Biochemist: A lone tryptophan sits among the strands and loops of the site on our target, a bacterial CheW-like domain-containing protein.

The target is MNRFRIPSEDSDVADAEITSPAAALQPLHPFDVLLQLEQRIRERAPVEAAGMQLSEIRGRLALRLSSWNLLFSMDDVAEIIPVPRNITRVPGVKRWLLGIANLRGKVISVSDLRDFLIERPTQRLPGSQIVVVRAGDWDYGLMVDEIVGMRHFGPQHRTPSLDAVEANLRPYVIEAFLNDNQHWLAFNTGKLLADPRFLNAAN

The starting minibinder is SINDFENAGVIDPVLNFQVNRLGMSPAKARRTMIAYLRRDARRFVREHPDLSPDEQVERLARRFGLSEADVRALLA

Predicted starting complex, target first:
Amino acid sequence: MNRFRIPSEDSDVADAEITSPAAALQPLHPFDVLLQLEQRIRERAPVEAAGMQLSEIRGRLALRLSSWNLLFSMDDVAEIIPVPRNITRVPGVKRWLLGIANLRGKVISVSDLRDFLIERPTQRLPGSQIVVVRAGDWDYGLMVDEIVGMRHFGPQHRTPSLDAVEANLRPYVIEAFLNDNQHWLAFNTGKLLADPRFLNAAN
Amino acid sequence: SINDFENAGVIDPVLNFQVNRLGMSPAKARRTMIAYLRRDARRFVREHPDLSPDEQVERLARRFGLSEADVRALLA
């Protein structure tokens, strides 16, 4: 069978202009991390200090999606970028797969996370941003409504049950926190990127 | 909008993504691409009635990176 004749030009016309400032991440200074750890050890019996997780020390990326406050592990986030001006449509895929984009010579997918989770497409707003998450050798762009910044949660904020978490979101939520009357959901991007529903984007 | 084929010079990267990343068979990827190009070509023709048929074909061939014969086959 003869191959489809297509010119071998690639990504030469990609626009790299970024029009919206990304929300600045303020990673914890190493001294601040050590100070927080020391204070927790002093406030707890020695037995409980051994249970502190790295995510409780380093903090998490806080973002908004639909009506939800989500937390991503910083270990899974490669970068945050504005929604690319030129997203190339891919024929024969689910609606929530918006297309592909060129990120400094590398092709990444761009997905509407809201549409994937609750089947309601996001109307692109000027403040929407892409969180690029990594699985193995591949990066995936996830469009979200807003980047809030870094947030810290300790065991004292953790809620005992995930029963109130909406069913479409629950397969990806590993824990939840209540702080200042706001619920924050630890969203495991690794579970998303291993989910056949997300991986099988072809129609 | 996202549905526009404004980056038509990127057919090869899209086919590569469909096959190698999404696991489409080469036949399916080709079939969906042809259907998409045909739809885009027919929309172009409707939106530019002031161009002669030969001018329409020439512009579409340049936009898609295809031969004029291939574009005529799309529009047939």
């Amino acid at each position: 069978m003869n191959r489809f004749r297509i010119p071998s030009e690639d990504s030469d016309v990609a626009d790299a202009e970024i029009t919206s400032p990304a929300a600045a991440l303020q990673p914890l200074h190493p001294f601040d991390v050590l100070l927080q750890l020391e204070q927790r050890i002093r406030e707890r019996a020695p037995v409980e200090a051994a249970g502190m997780q790295l995510s409780e020390i380093r903090g998490r990326l806080a973002l908004r999606l639909s009506s939800w406050n989500l937390l991503f592990s910083m270990d899974d986030v490669a970068e945050i970028i504005p929604v690319p001006r030129n997203i190339t449509r891919v024929p024969g895929v689910k609606r929530w797969l918006l297309g592909i984009a060129n990120l400094r010579g590398k092709v990444i997918s761009v997905s509407d996370l809201r549409d994937f989770l609750i089947e309601r497409p996001t109307q692109r707003l000027p403040g929407s941003q892409i969180v690029v998450v990594r699985a193995g050798d591949w990066d995936y762009g996830l469009m979200v409504d807003e980047i809030v910044g870094m947030r810290h949660f300790g065991p004292q904020h953790r809620t005992p049950s995930l029963d109130a978490v909406e069913a479409n979101l629950r397969p990806y939520v590993i824990e939840a926190f209540l702080n200042d009357n706001q619920h924050w959901l630890a969203f495991n991007t690794g579970k998303l990127l291993a989910d056949p529903r997300f991986l099988n984007a072809a129609n | 909008s996202i549905n526009d084929f404004e980056n038509a010079g990127v057919i090869d990267p899209v086919l590569n993504f469909q096959v190698n990343r999404l696991g489409m068979s080469p036949a399916k990827a080709r079939r969906t691409m042809i259907a998409y190009l045909r739809r885009d070509a027919r929309r172009f023709v409707r939106e530019h009635p002031d161009l002669s048929p030969d001018e329409q074909v020439e512009r579409l061939a340049r936009r898609f990176g295809l031969s004029e014969a291939d574009v005529r086959a799309l529009l047939a």

What is our evidence?

Structural biologist: Structures and outcomes alike are computed, reflecting predicted interface quality without experimental support.

Biochemist: Take the starting binder as the reference. What does Asp12→Leu do?

Structural biologist: Asp12 has no steady partner on the target, yet the mutant ranks lower. It cannot be placed reliably, and the contacts don't explain why.

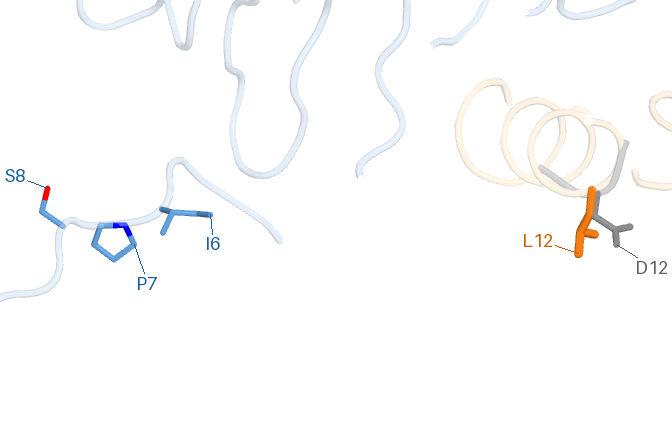
Asp12→Leu near target Ile6, Pro7 and Ser8, with the old side chain gray, the new orange and target residues blue. Dashes in these pictures mark polar contacts in a single prediction; the description keeps to bonds found in a majority of the models.

Biochemist: And Val10→Ala + Asp12→Tyr + Phe17→Asp + Leu37→Lys?

Structural biologist: Val10 grazes target Thr88, Leu37 meets target Phe4, and Phe17 nestles among target Val90, Leu97, Ile100 and Ser109. The predicted loss is large, with no dependable pose. Charges probably suit those greasy surfaces poorly, though no change is isolated.

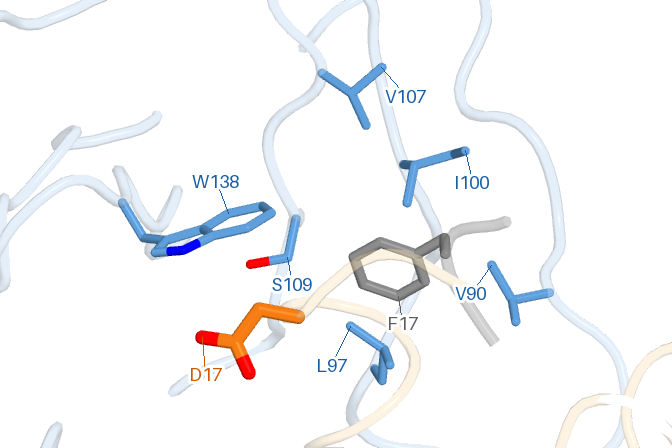
Phe17→Asp overlaid on the reference pose, with target Val90, Leu97 and Ile100.

Biochemist: What about Phe17→Met alone?

Structural biologist: That replaces the ring in the same hydrophobic patch. The modelled interface deteriorates sharply, and placement becomes uncertain. A flexible nonpolar chain apparently cannot substitute for a broad, rigid ring.

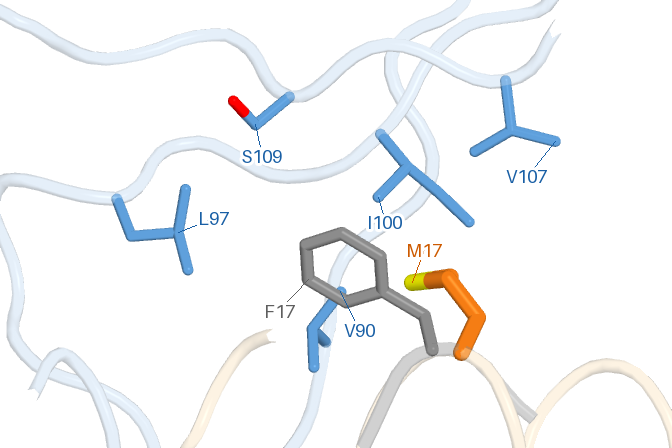
Phe17→Met overlaid on the reference pose, with target Val90, Leu97 and Ile100.

Biochemist: How does Asp12→Leu + Gln18→Met + Arg30→Lys + Met33→Leu fare?

Structural biologist: Gln18 touches target Val90 and hydrogen-bonds to the backbone of target Pro91. Met33 meets that proline, and Arg30 meets target Phe4. The rank is essentially unchanged, so the reference stays. In a shifted pose, Met18 covers Val90 and Pro91, Leu33 keeps Pro91, Leu12 brushes target Arg3, and Lys30 lacks a partner. Opposing effects may cancel.

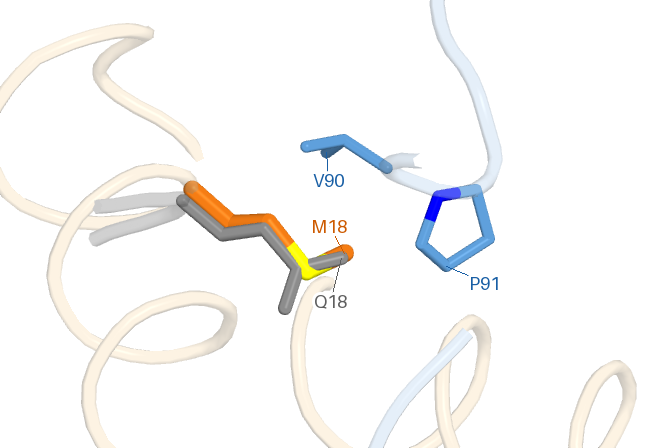
Gln18→Met beside target Val90 and Pro91.

Biochemist: And Arg21→Glu?

Structural biologist: Arg21 lies against the target's tryptophan, Trp138, and against Tyr140, to which it also hydrogen-bonds. This change is predicted to diminish binding. The binder shifts and glutamate retains only Trp138, perhaps being too short to span both rings.

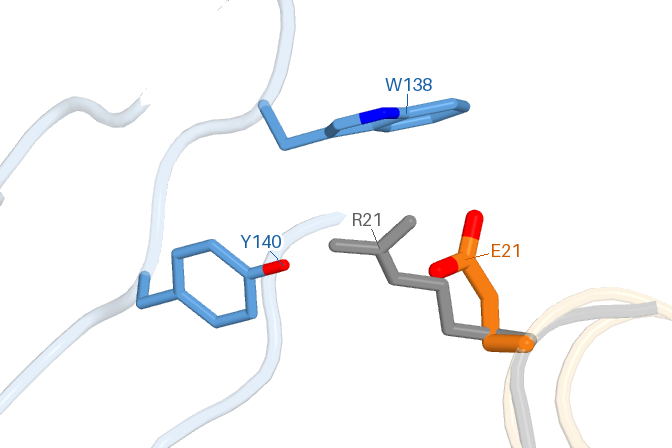
Arg21→Glu beside target Trp138 and Tyr140.

Biochemist: What of Asn3→Gln + Val10→Leu + Pro13→Tyr + Gln18→Phe?

Structural biologist: Asn3 is free, Val10 and Pro13 skim target Thr88 and Ile100 respectively, and Gln18 holds its backbone bond. The mutant is far inferior by the score and finds no convincing placement. The added bulk might crowd the interface.

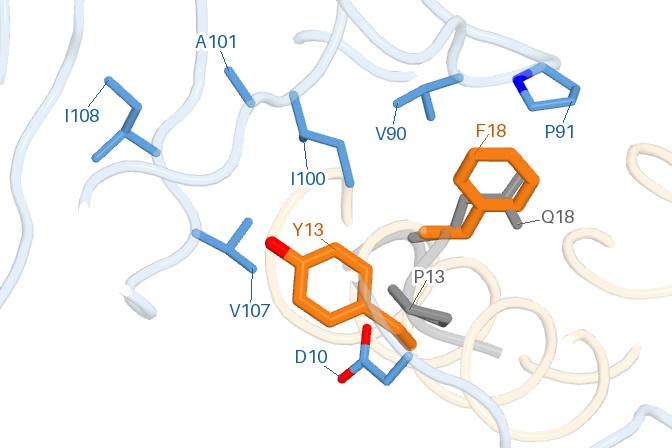
Pro13→Tyr + Gln18→Phe overlaid on the reference pose, with target Val90, Pro91 and Ile100.

Biochemist: Arg30→Leu?

Structural biologist: Arg30 rests on target Phe4. The mutant ranks far lower, without a reliable pose. Lysine loses that contact in an otherwise tolerated combination, so the contact alone doesn't explain this.

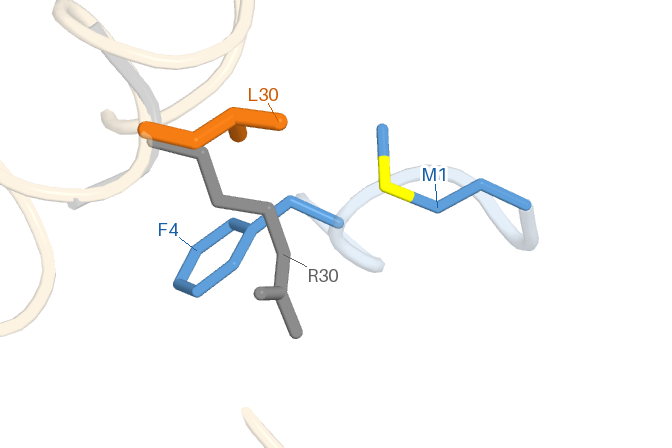
Arg30→Leu overlaid on the reference pose, with target Met1 and Phe4.

Biochemist: What does Gln18→Met do by itself?

Structural biologist: It removes the amide bonded to target Pro91's backbone. The modelled interface improves, making this the reference. Methionine lies across target Val90 and Pro91, while a shift takes binder Met24 off target Gly92. Nonpolar packing seemingly outweighs the hydrogen bond.

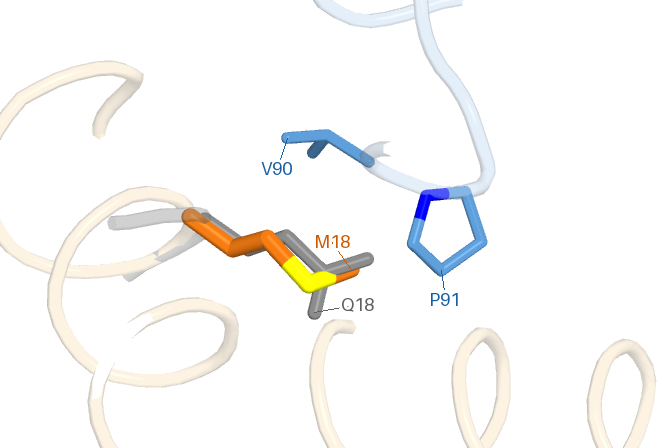
Gln18→Met beside target Val90 and Pro91.

Biochemist: And Lys28→Arg?

Structural biologist: Lys28 hydrogen-bonds to the backbone of target Asn203. The mutant ranks about level and isn't kept. Arginine makes the same bond despite a shift, suggesting either donor serves.

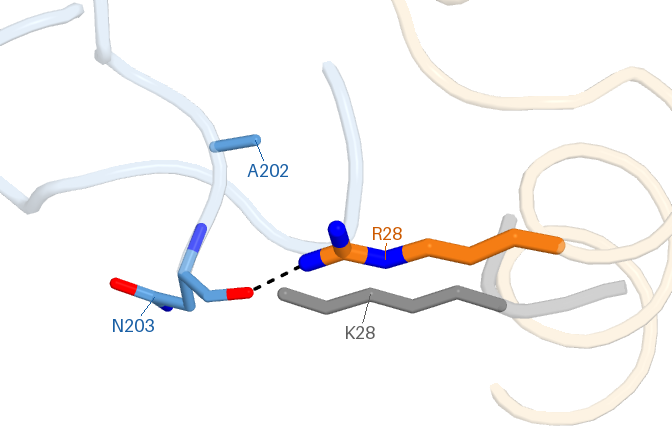
Lys28→Arg beside target Ala202 and Asn203.

Biochemist: How about Asn7→Leu + Ile11→Glu + Arg21→Tyr + Tyr36→Arg?

Structural biologist: Asn7 is unengaged, while Ile11 touches target Phe4, Arg21 the aromatic pair, and Tyr36 target Pro91. A large predicted loss follows. The pose moves, bringing Phe17 against target Trp138. Tyr21 and Arg36 keep their partners, but Leu7 and Glu11 have none. Losing Ile11's hydrophobic contact may contribute.

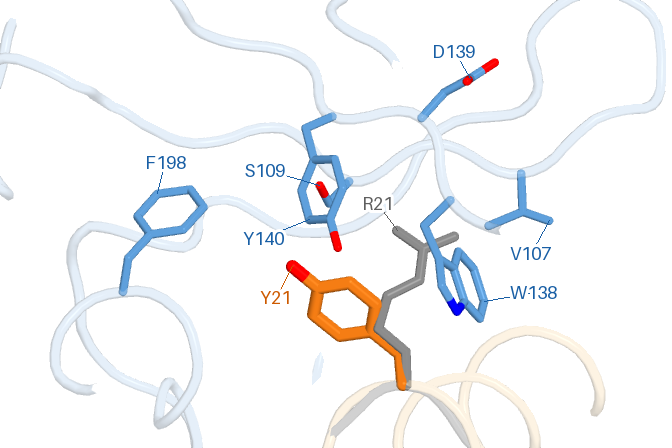
Arg21→Tyr near target Trp138, Asp139 and Tyr140.

Biochemist: And Asp4→Pro + Asp12→Pro + Pro13→Ile + Val14→Thr?

Structural biologist: Asp4 has no steady contact, Asp12 now grazes target Asn2 and Phe4, Pro13 grazes target Phe4 and Ile100, and Val14 meets target Val90. The set is predicted to boost binding and becomes the reference.

With the binder repositioned, Pro4 sits against target Asn102, Gly105 and Val107, Ile2 reaches target Arg104, and Asn3 meets Asn102. Pro12 is free, Ile13 skims target Ile100 and Val107, and Thr14 keeps Val90. Engaging the binder's amino terminus plausibly helps, though no single change can claim the credit.

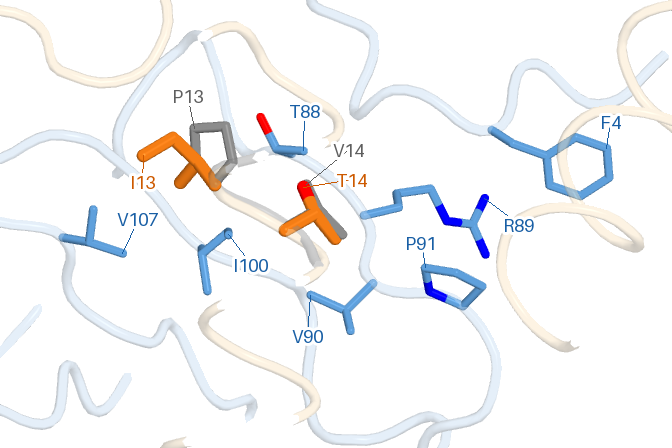
Pro13→Ile + Val14→Thr near target Val90, Ile100 and Val107.

Biochemist: What happens with Pro4→Phe + Asn7→Asp + Arg21→His + Tyr36→Phe?

Structural biologist: Pro4 holds its new patch, Asn7 is free, Tyr36 meets target Pro91, and Arg21, still on the aromatic pair, now hydrogen-bonds to target Ser109. The mutant is inferior by the score.

The pose shifts, His21 lacks that bond, binder Phe4 retains only target Asn102, and Ile2 and Asn3 lose their contacts. Fresh packing, including Phe36 on target Arg89 and Phe17 on target Trp138, apparently cannot compensate.

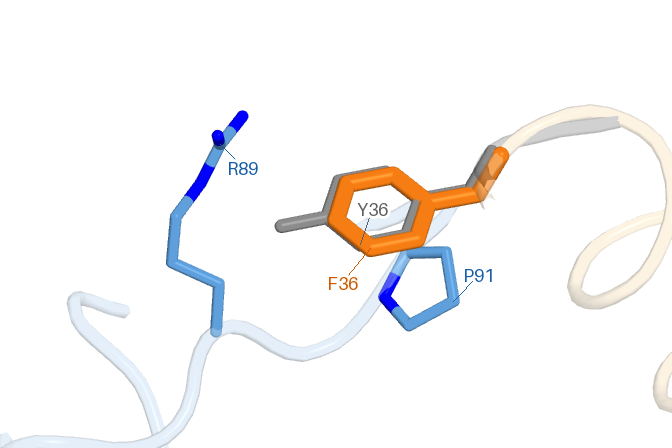
Tyr36→Phe beside target Arg89 and Pro91, with the reference overlaid on the new pose.

Biochemist: And Phe5→Thr + Val10→Ser + Thr14→Val + Thr32→Leu?

Structural biologist: Phe5 covers target Ile100, Ala101 and Asn102. Val10 brushes target Arg5 and Thr88, Thr14 meets target Val90, and Thr32 target Pro91. The modelled interface deteriorates greatly.

Thr5 disengages, and the binder's amino terminus moves from target Asn102 and Arg104 to Arg89. Ser10 still brushes Thr88, Val14 keeps Val90, and Leu32 meets target Gly92. Phe5 may anchor the terminus, although it isn't changed alone.

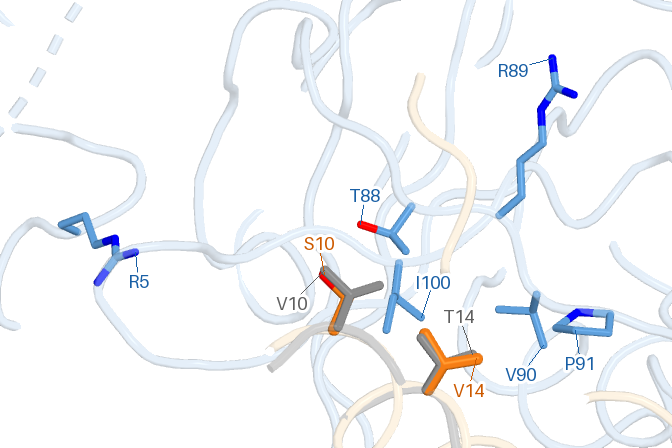
Val10→Ser + Thr14→Val near target Thr88, Arg89 and Val90.

Biochemist: Ile2→Thr?

Structural biologist: Ile2 leans on target Arg104. Predicted binding is much the same, and the reference stands. Thr2 only grazes target Asn102 and Gly105. As the pose adjusts, Phe5 gains target Val107 and Arg21 loses its bond to target Ser109. Neither lost contact seems essential.

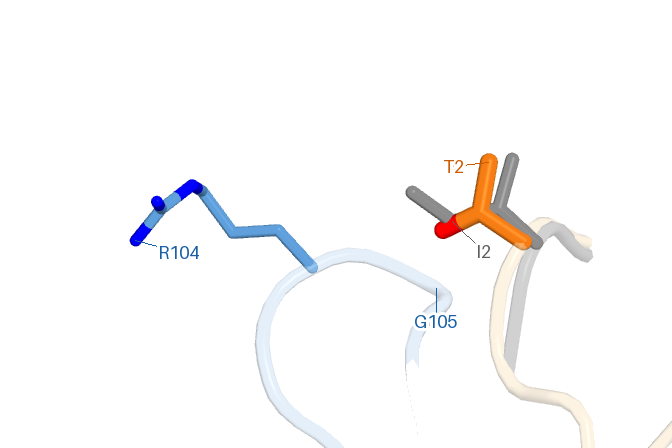
Ile2→Thr beside target Arg104 and Gly105.

Biochemist: What about Ile2→Val + Phe5→Val + Lys28→Arg + Glu47→Arg?

Structural biologist: Ile2, Phe5 and Lys28 have the partners already described, and Glu47 has none. This mutant ranks much lower. Arg28 keeps the bond to target Asn203, but Val2, Val5 and Arg47 make no lasting contact. Asn3 and Pro4 slip off target Asn102, and Pro4 off target Val107 too. Losing Phe5's ring is again a plausible cause.

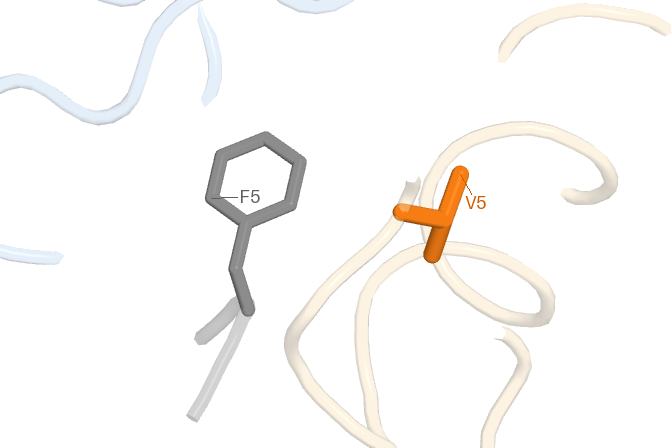
Phe5→Val, with the reference overlaid on the new pose and no target residue close enough to draw.

Biochemist: And Met33→Trp?

Structural biologist: Met33 rests against target Pro91. The change is predicted to diminish binding severely. Tryptophan still touches the proline, but the binder shifts and Ile2 leaves target Arg104. The bulky ring may push the partners out of register.

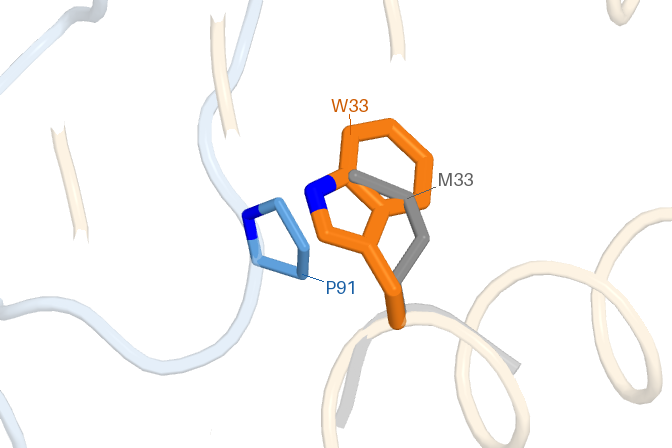
Met33→Trp beside target Pro91.

Biochemist: Which design ranks highest overall?

Structural biologist: The one carrying Asp4→Pro + Asp12→Pro + Pro13→Ile + Val14→Thr + Gln18→Met. It is far superior to the start by the score, with a confidently predicted interface.

Its sequence is SINPFENAGVIPITLNFMVNRLGMSPAKARRTMIAYLRRDARRFVREHPDLSPDEQVERLARRFGLSEADVRALLA

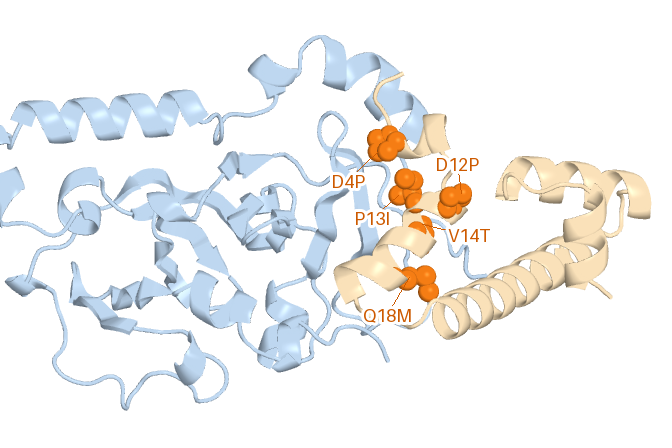
The final complex, with the target pale blue, the binder pale orange and side chains differing from the start as orange spheres.

Biochemist: So what does this target want from a binder?

Structural biologist: The predictions favor an aromatic ring at binder position 17 against target Val90, Leu97 and Ile100, and a flexible nonpolar methionine at 18 across target Val90 and Pro91. Binder Thr32, Met33 and Tyr36 also gather around that proline. A long arginine at 21 suits target Trp138 and Tyr140, while lysine or arginine at 28 can reach target Asn203's backbone. Binder Pro4 and Phe5 appear to extend the interface around target Asn102, though that evidence comes from combined changes.

The predictions disfavor removing the ring at 17, and probably at 5, as well as glutamate at 21, leucine at 30, tryptophan at 33 and, on its own, leucine at 12.